# Editing a minibinder against a DUF6573 family protein

The target is a DUF6573 family protein from Paenibacillus alvei.

Target sequence: MSNNKLEEIYGKVIHSYSRAESIADGSLIDVSEMAREAGFKLPVAMTRAVWGEYIVPSDEDMKLGQSVEGRLWDTLSVMFASARCCSRSEMSFSVVFVIDGNSPLKKLKAIIGPGDKFEPVLTVMMPEEE

Starting binder, the first template: MPSEAVEIYREVYDEEDVEDVAEWFRMFPPAFLPPGYRLRIILRPVGDGRWELIVEAEEEEAQ

Computed backbone of the complex, before any changes:
Amino acid sequence: MSNNKLEEIYGKVIHSYSRAESIADGSLIDVSEMAREAGFKLPVAMTRAVWGEYIVPSDEDMKLGQSVEGRLWDTLSVMFASARCCSRSEMSFSVVFVIDGNSPLKKLKAIIGPGDKFEPVLTVMMPEEE
Amino acid sequence: MPSEAVEIYREVYDEEDVEDVAEWFRMFPPAFLPPGYRLRIILRPVGDGRWELIVEAEEEEAQ
């Protein structure tokens, strides 16, 4: 593929990190396998902030039955249900997490955009992230 | 005569997936294109329950 044609459309690429580089350095966590089980037909990743804050339980929460797999499934299944009602490329949704013996409701957002090969990809992030 | 289109994406999908992926492009063109361009989306069957999705960028003609 000629870089000149893409540059005419998208402008000069001076320097950027790819999605693959973000996954390799842990800035994004690829969750596409479970996302497909939840109904998504495109790649899905979540930011390190979401992963560390909500998906990975504390040791104490793990002792009380919380798991990465369970929290991830809860997040992805709620997101899928919410996506069926959304017509915008950025959507907000809320998930109940069991944290420290409580059941807080936490707001997240997801953005649709082009991946490294221009495929549609979904990124889950904190509401204040870009 | 149509304007020259630049292919920006091409992939083969199972029949159960291809329309969902195409719809993401159709619903959100500004997520994939700068102003002044439009998407052209082509779906072609390639047999055995497989479909080819082709996405092209076209410059909008000034009138």

All structures here are computed models, and the binding outcomes are predictions drawn from them rather than measurements.

## Step 1: V21I

Val21, in the binder's helix, rests against target Pro120. Applied to the template, V21I strongly favors predicted binding. Ile21 keeps that contact and also reaches target Lys41 and Leu42, so its extra carbon probably fills spare room on a largely nonpolar surface. This variant becomes the template.

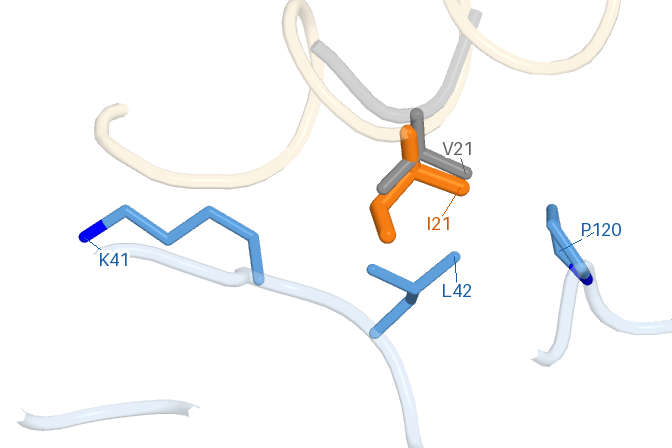
V21I beside target Lys41, Leu42 and Pro120, with the old side chain gray, the new one orange and target residues blue. The close-ups each come from a single predicted structure, whose polar contacts are dashed; some don't hold up in repeat predictions, and the text doesn't count them.

## Step 2: E16D, I21V and F28Y

In the binder's helix, Glu16 forms a salt bridge with target Arg36, and Ile21 touches target Lys41, Leu42 and Pro120. The binder's loop residue Phe28 lies against target Ser87, Arg88, Ser89 and Ile112. Under these edits, modeled binding is much worse. Asp16 loses the bridge, Val21 retains only Pro120, and Tyr28 only Ser89. Undoing step 1 likely contributes, but the shares cannot be separated. The template stays.

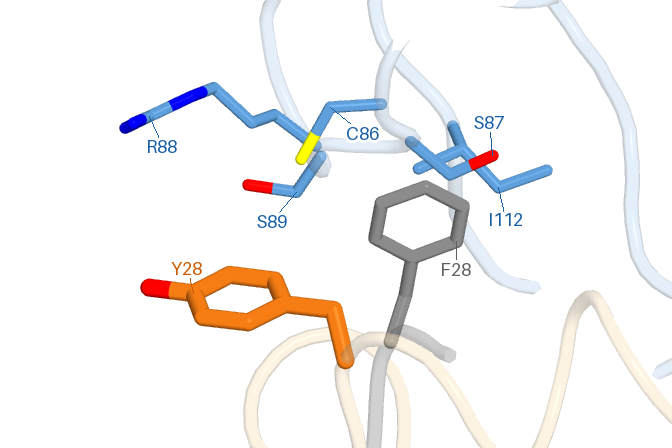
F28Y with target Cys86, Ser87, Arg88, Ser89 and Ile112.

## Step 3: Y9H, F25Y and E56Y

Tyr9, on the binder's first strand, touches target Lys117, Phe118 and Glu119. The helix's Phe25 meets target Phe118 and Pro120, while Glu56, on the third strand, has no lasting target contact. The variant's predicted affinity is higher than the template's.

His9 keeps the old contacts and adds a hydrogen bond to the Lys117 backbone. Tyr25 stays on Pro120 and hydrogen-bonds to the Phe118 backbone, and Tyr56 makes no stable contact. Binder Ile21 loses target Lys41, and binder Trp24 loses target Leu122. Pairing with exposed backbone may help, though this step credits no single edit. All three are carried forward.

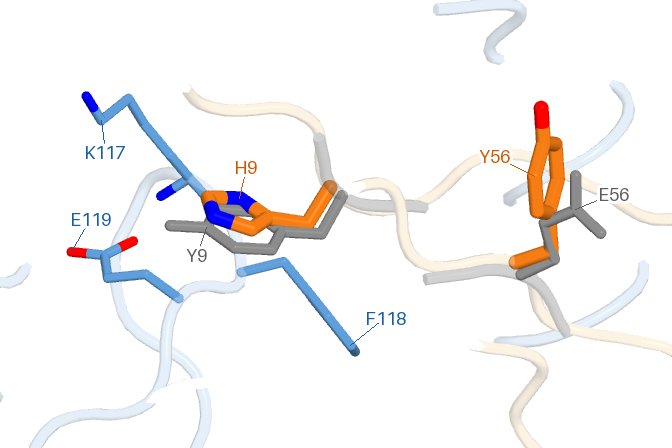
Y9H and E56Y, with target Lys117, Phe118 and Glu119.

## Step 4: F28H

Binder Phe28 lies between the target's Ser87–Ser89 loop and Ile112. F28H strongly disfavors computed binding, and the model finds no reliable placement for the binder. A smaller, more polar ring may cover this patch poorly. The template keeps Phe28.

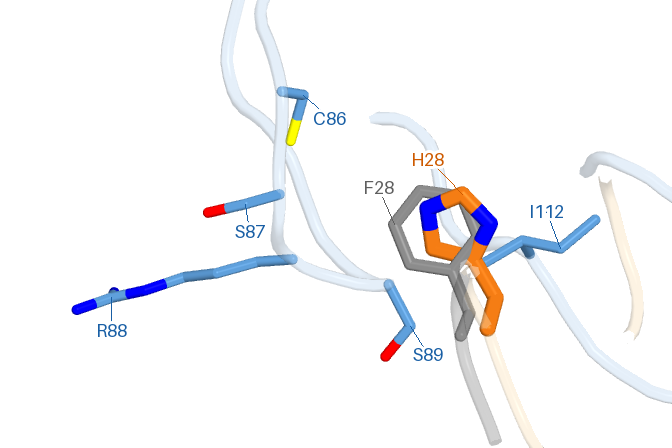
F28H laid onto the template's pose, with target Cys86 through Ser89 and Ile112.

## Step 5: E4D, L33V and E61P

All three positions are in binder loops. Glu4 pairs with target Lys5, Leu33 grazes target Tyr10, and Glu61 makes no lasting contact. Under these edits, predicted binding is far worse, and the complex is too uncertain to read. A shorter acid might miss Lys5, or valine and proline might strain the backbone, but no cause is isolated. None is kept.

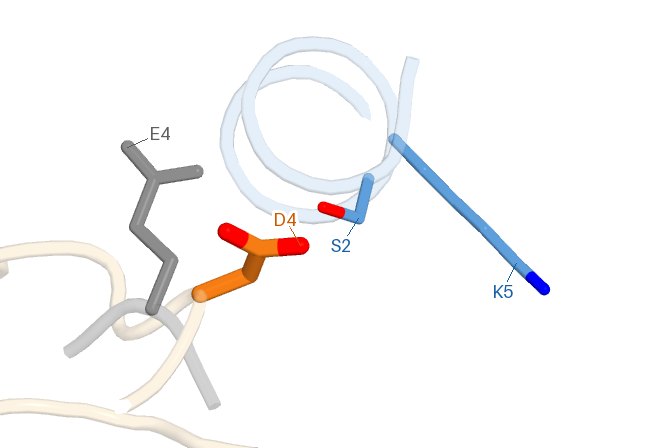
E4D with target Ser2 and Lys5.

## Step 6: V6F

Val6, on the binder's first strand, nestles against Lys5, Leu6 and Ile9 of a target helix. The V6F variant's computed affinity is much lower than the template's. No dependable pose emerges, plausibly because a phenyl ring overfills a space suited to valine. Val6 stays.

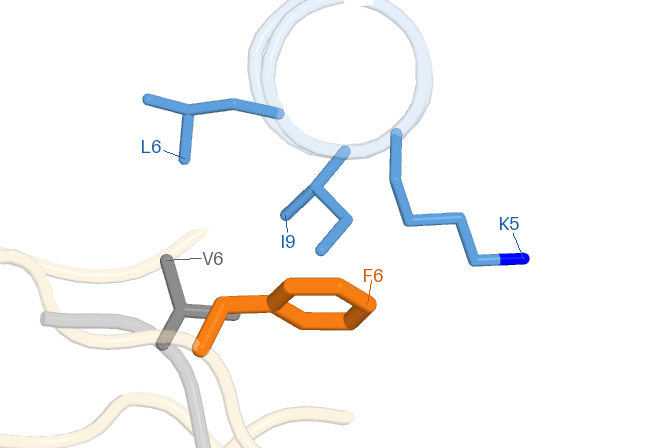
V6F with target Lys5, Leu6 and Ile9.

## Step 7: Y25M

Binder Tyr25 rests on target Pro120 and hydrogen-bonds to the backbone of target Phe118. Y25M strongly disfavors predicted binding. Met25 still touches Pro120 but cannot make that bond. Binder Ala31 also loses its contact with target Ile112, and binder Phe32 with target Phe118. A flexible chain may support this neighboring loop less well than a ring does. The template is unchanged.

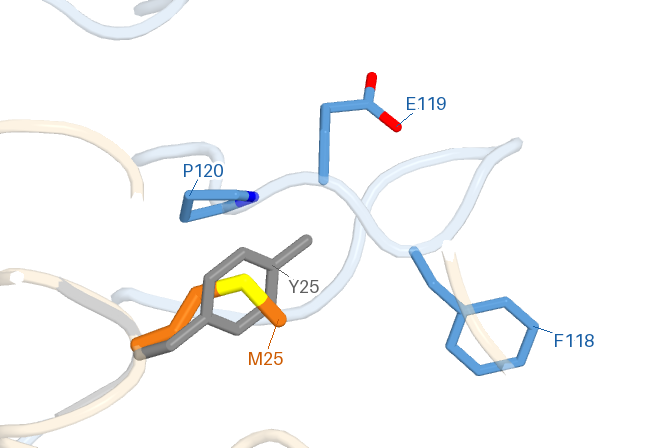
Y25M with target Phe118, Glu119 and Pro120.

## Step 8: Y25F

This edit removes only the hydroxyl through which binder Tyr25 bonds to target Phe118. Under Y25F, modeled binding is essentially unaffected. Phe25 remains on target Pro120, while binder His9 loses its packing against target Lys117. The ring therefore seems to matter more than the hydrogen bond, and the gain in step 3 probably owes little to F25Y. The template retains Tyr25.

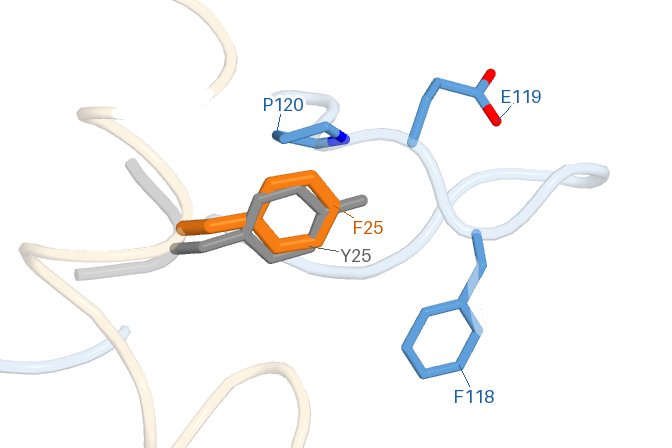
Y25F with target Phe118, Glu119 and Pro120.

## Step 9: Y37R

Tyr37, on the binder's second strand, leans on target Ile9. With Y37R, predicted affinity falls far below the template's, and the binder's position becomes uncertain. A flexible, charged side chain is probably a poor partner for isoleucine. The edit is dropped.

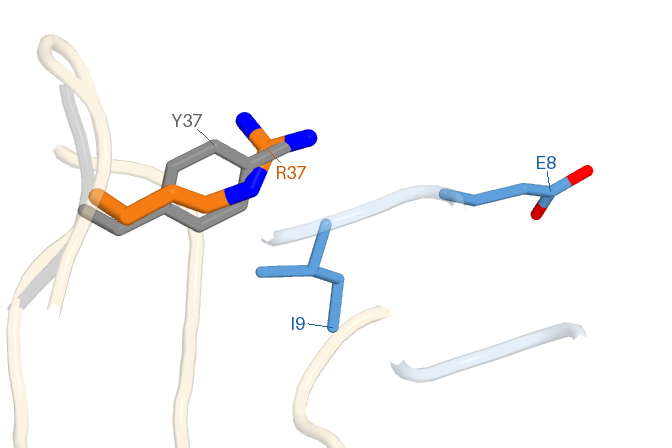
Y37R with target Glu8 and Ile9.

## Step 10: Y37W

Here binder Tyr37, the partner of target Ile9, receives a larger ring system. Y37W strongly disfavors computed binding. Trp37 still touches Ile9, and the only contact lost is binder His9's packing on target Lys117, which hardly explains so large a drop. Aromatic character alone is apparently insufficient. Tyr37 stays.

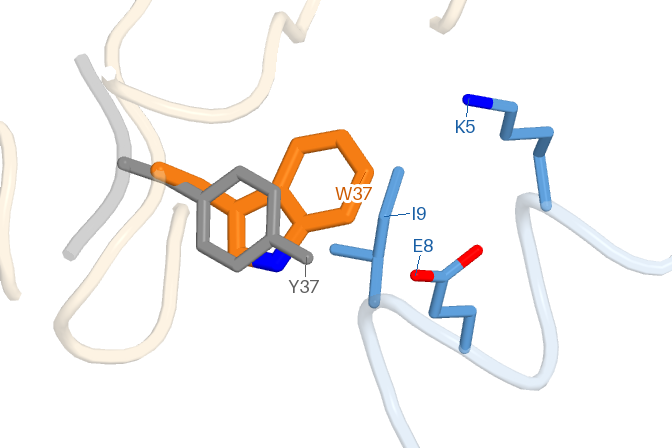
Y37W with target Lys5, Glu8 and Ile9.

## Step 11: P2S, P34K and Y37F

Binder Pro2 has no lasting target contact, the loop's Pro34 sits against target Ile9 and Tyr10, and Tyr37 also covers Ile9. Under these edits, predicted binding is much worse. Neither Ser2 nor Lys34 holds a contact, Phe37 moves to target Glu8, and binder Phe32 loses its backbone hydrogen bond to Tyr10. Uncovering Ile9 and Tyr10 is a likely cost, though the edits are not separated. The template stands.

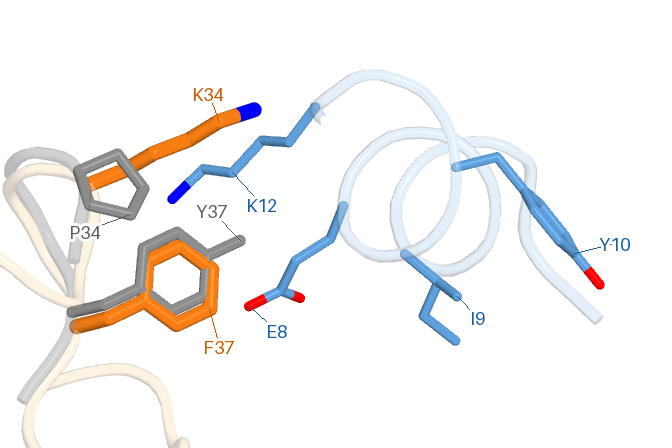
P34K and Y37F with target Glu8, Ile9, Tyr10 and Lys12.

## Step 12: A31P

Ala31, in the binder's loop, touches target Ile112. The A31P variant's modeled affinity is far lower than the template's, with no trustworthy pose. Proline restricts the backbone and removes its amide hydrogen, which may distort the loop carrying Phe28 and Phe32. Ala31 is retained.

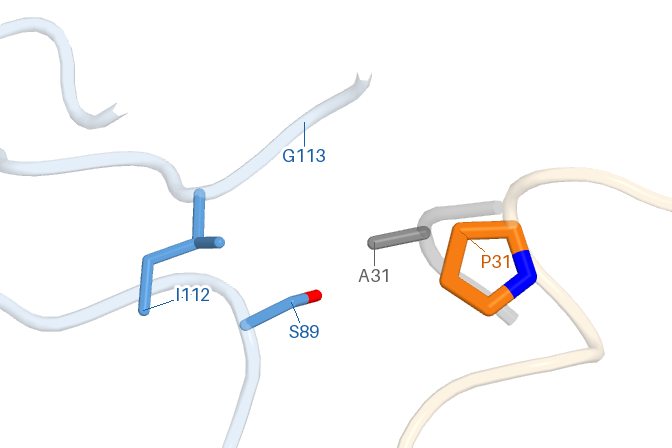
A31P with target Ser89, Ile112 and Gly113.

## Step 13: F32W

Binder Phe32 fits against target Gly113, Pro114, Phe118 and Pro120, while its backbone hydrogen-bonds to target Tyr10. F32W strongly disfavors predicted binding. The model cannot settle on a complex, suggesting that this nonpolar site lacks room for an indole. The template keeps Phe32.

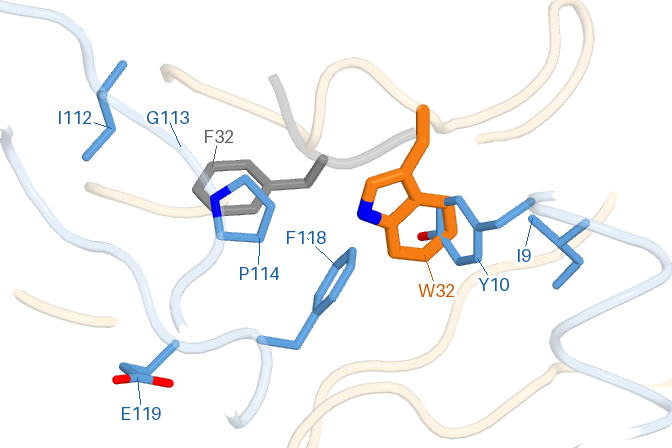
F32W laid onto the template's pose, with target residues including Tyr10, Gly113, Pro114 and Phe118.

## Step 14: F28L

Binder Phe28, against target Ser87–Ser89 and Ile112, is exchanged for a nonpolar side chain without a ring. Under F28L, computed binding is far worse. The pose shifts, and Leu28 lands on target Gly113, Pro114 and Pro120. Binder Asp17, Tyr25 and Met27 gain contacts with target Lys41, Glu119 and Ser87, respectively, but binder His9 lets go of target Lys117 and Phe118. Taken with F28H, this suggests the site needs both a flat shape and nonpolar character. The edit is discarded.

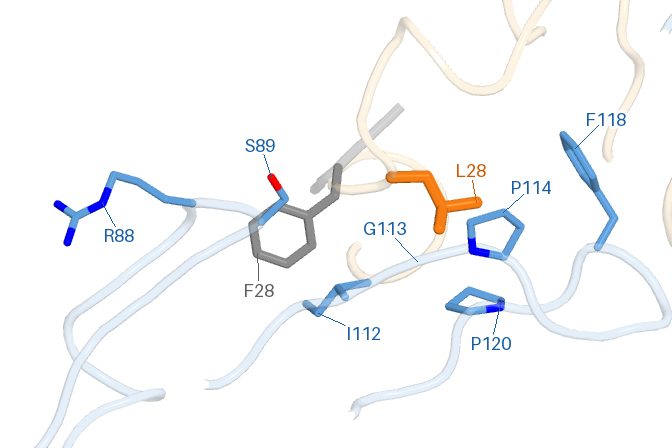
F28L with target residues including Ser89, Ile112, Gly113, Pro114 and Pro120.

## Step 15: H9W, Y25R and F32Y

Binder His9 lies along target Lys117–Glu119, Tyr25 meets target Phe118 and Pro120, and Phe32 packs against those same residues and target Gly113 and Pro114. The variant's predicted affinity is much lower than the template's, and its pose is unreliable. Added bulk, charge or polarity could each disturb this surface, so no single edit can be blamed. The template stays.

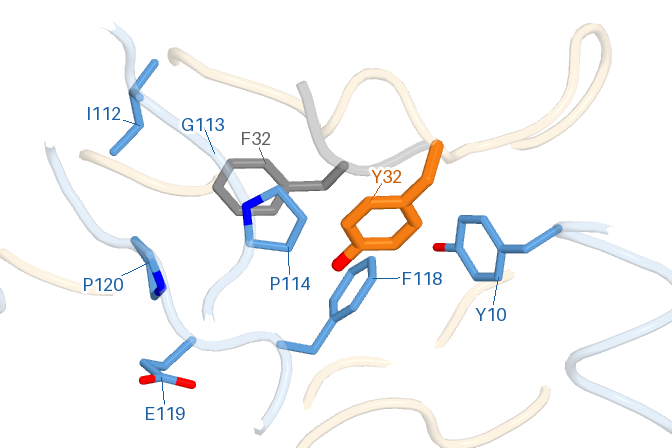
F32Y laid onto the template's pose, with target residues including Gly113, Pro114, Phe118 and Pro120.

## Step 16: Y25H

Binder Tyr25, which contacts target Pro120 and the Phe118 backbone, receives a smaller ring. Y25H strongly disfavors modeled binding, leaving no credible placement. Since phenylalanine is tolerated while methionine and histidine are not, the position seems to need a benzene ring. Tyr25 remains.

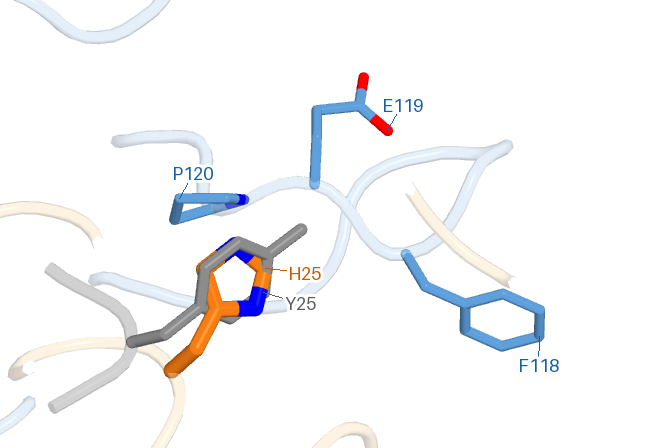
Y25H with target Phe118, Glu119 and Pro120.

## Step 17: W24I

Trp24, in the binder's helix, touches target Leu42, Ile112 and Pro120. Under W24I, predicted binding is better. Ile24 keeps Leu42 and Pro120, although both it and binder Ala31 lose Ile112. Binder Asp17 gains a salt bridge with target Lys41. The smaller side chain may let the helix seat more comfortably and bring those charges together. This variant becomes the template.

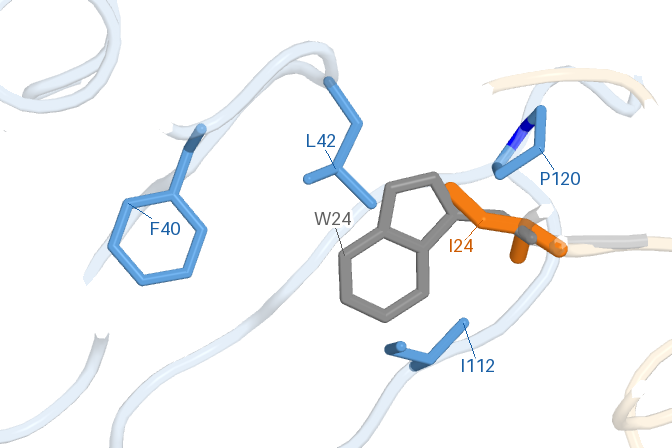
W24I with target Phe40, Leu42, Ile112 and Pro120.

## Step 18: E4D, F28H and L33V

In the binder's loops, Glu4 pairs with target Lys5, Phe28 covers target Ser87–Ser89 and Ile112, and Leu33 brushes target Tyr10. The variant's computed affinity is far lower than the template's, and no clear pose forms. F28H alone did the same in step 4, so it could account for this, leaving the other edits' effects unknown. None is carried forward.

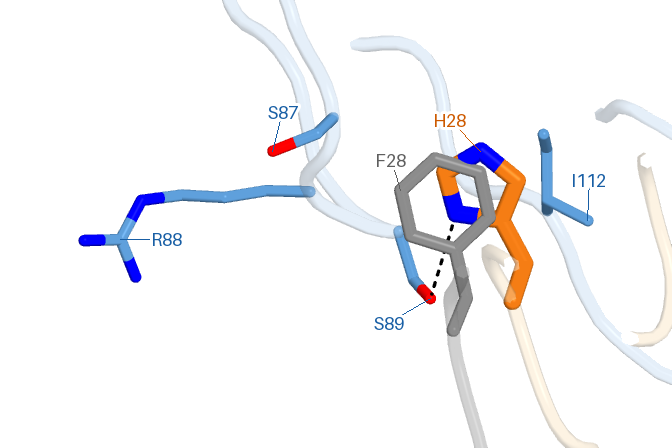
F28H with target Ser87, Arg88, Ser89 and Ile112.

## Step 19: P34T

Pro34, in the binder's loop, rests on target Ile9 and Tyr10. Applied to the template, P34T disfavors predicted binding. Thr34 touches Tyr10 and hydrogen-bonds to the backbones of target Glu8 and Ile9. Binder Val6, Ile8 and Tyr37 pick up contacts with target Met1, Tyr10 and Glu8, respectively. However, Val6 leaves target Leu6, and binder Phe32 loses its backbone bond to Tyr10. The new contacts apparently do not replace proline's packing and rigidity. Pro34 stays.

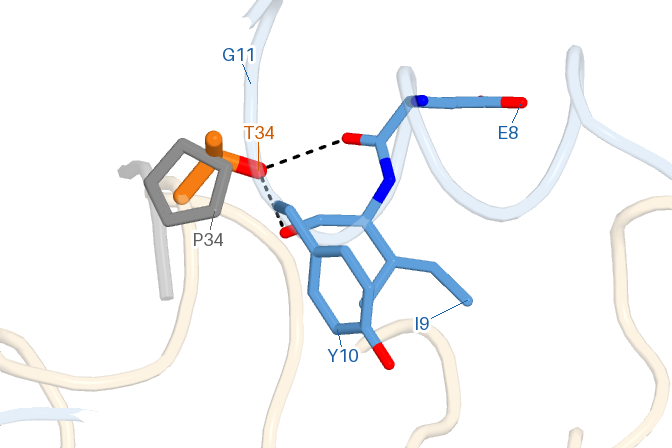
P34T with target Glu8, Ile9, Tyr10 and Gly11.

## The resulting design

The best design is the template from step 17, carrying Y9H, V21I, W24I, F25Y and E56Y. Its interface is modeled with confidence, and its predicted binding is far better than the starting binder's.

Final sequence: MPSEAVEIHREVYDEEDVEDIAEIYRMFPPAFLPPGYRLRIILRPVGDGRWELIVYAEEEEAQ

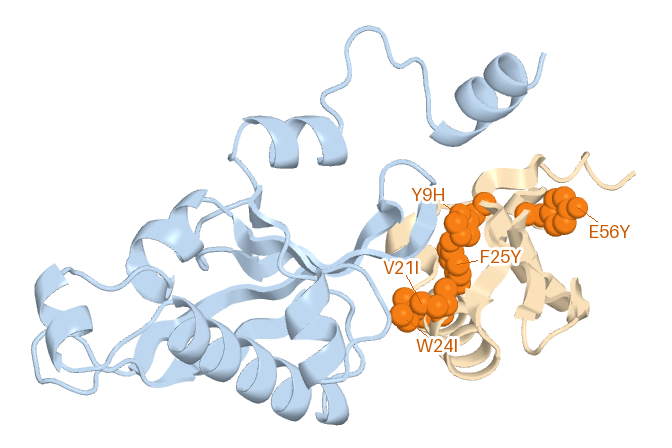
The final complex, with the target pale blue, the binder pale orange and side chains that differ from the start as orange spheres.

## What the predictions favor

The predictions favor close-fitting nonpolar side chains around target Leu42, Ile112, Pro114, Phe118 and Pro120. On the binder, that means isoleucine at 21 and 24, tyrosine or phenylalanine at 25, and phenylalanine at 28 and 32, with alanine preferred to proline at 31. Against the target helix bearing Ile9 and Tyr10, they favor keeping binder Val6, Pro34 and Tyr37.

Polar contacts border this core. Binder His9 bonds to the target's Lys117 backbone, binder Glu4 pairs with target Lys5, and binder Asp17 with target Arg36 and Lys41, although their individual worth is not isolated.

The models argue against extra bulk at binder positions 6, 32 and 37, arginine at 37, histidine or the tested nonaromatic side chains at 25 and 28, and giving up Pro34 for added hydrogen bonds.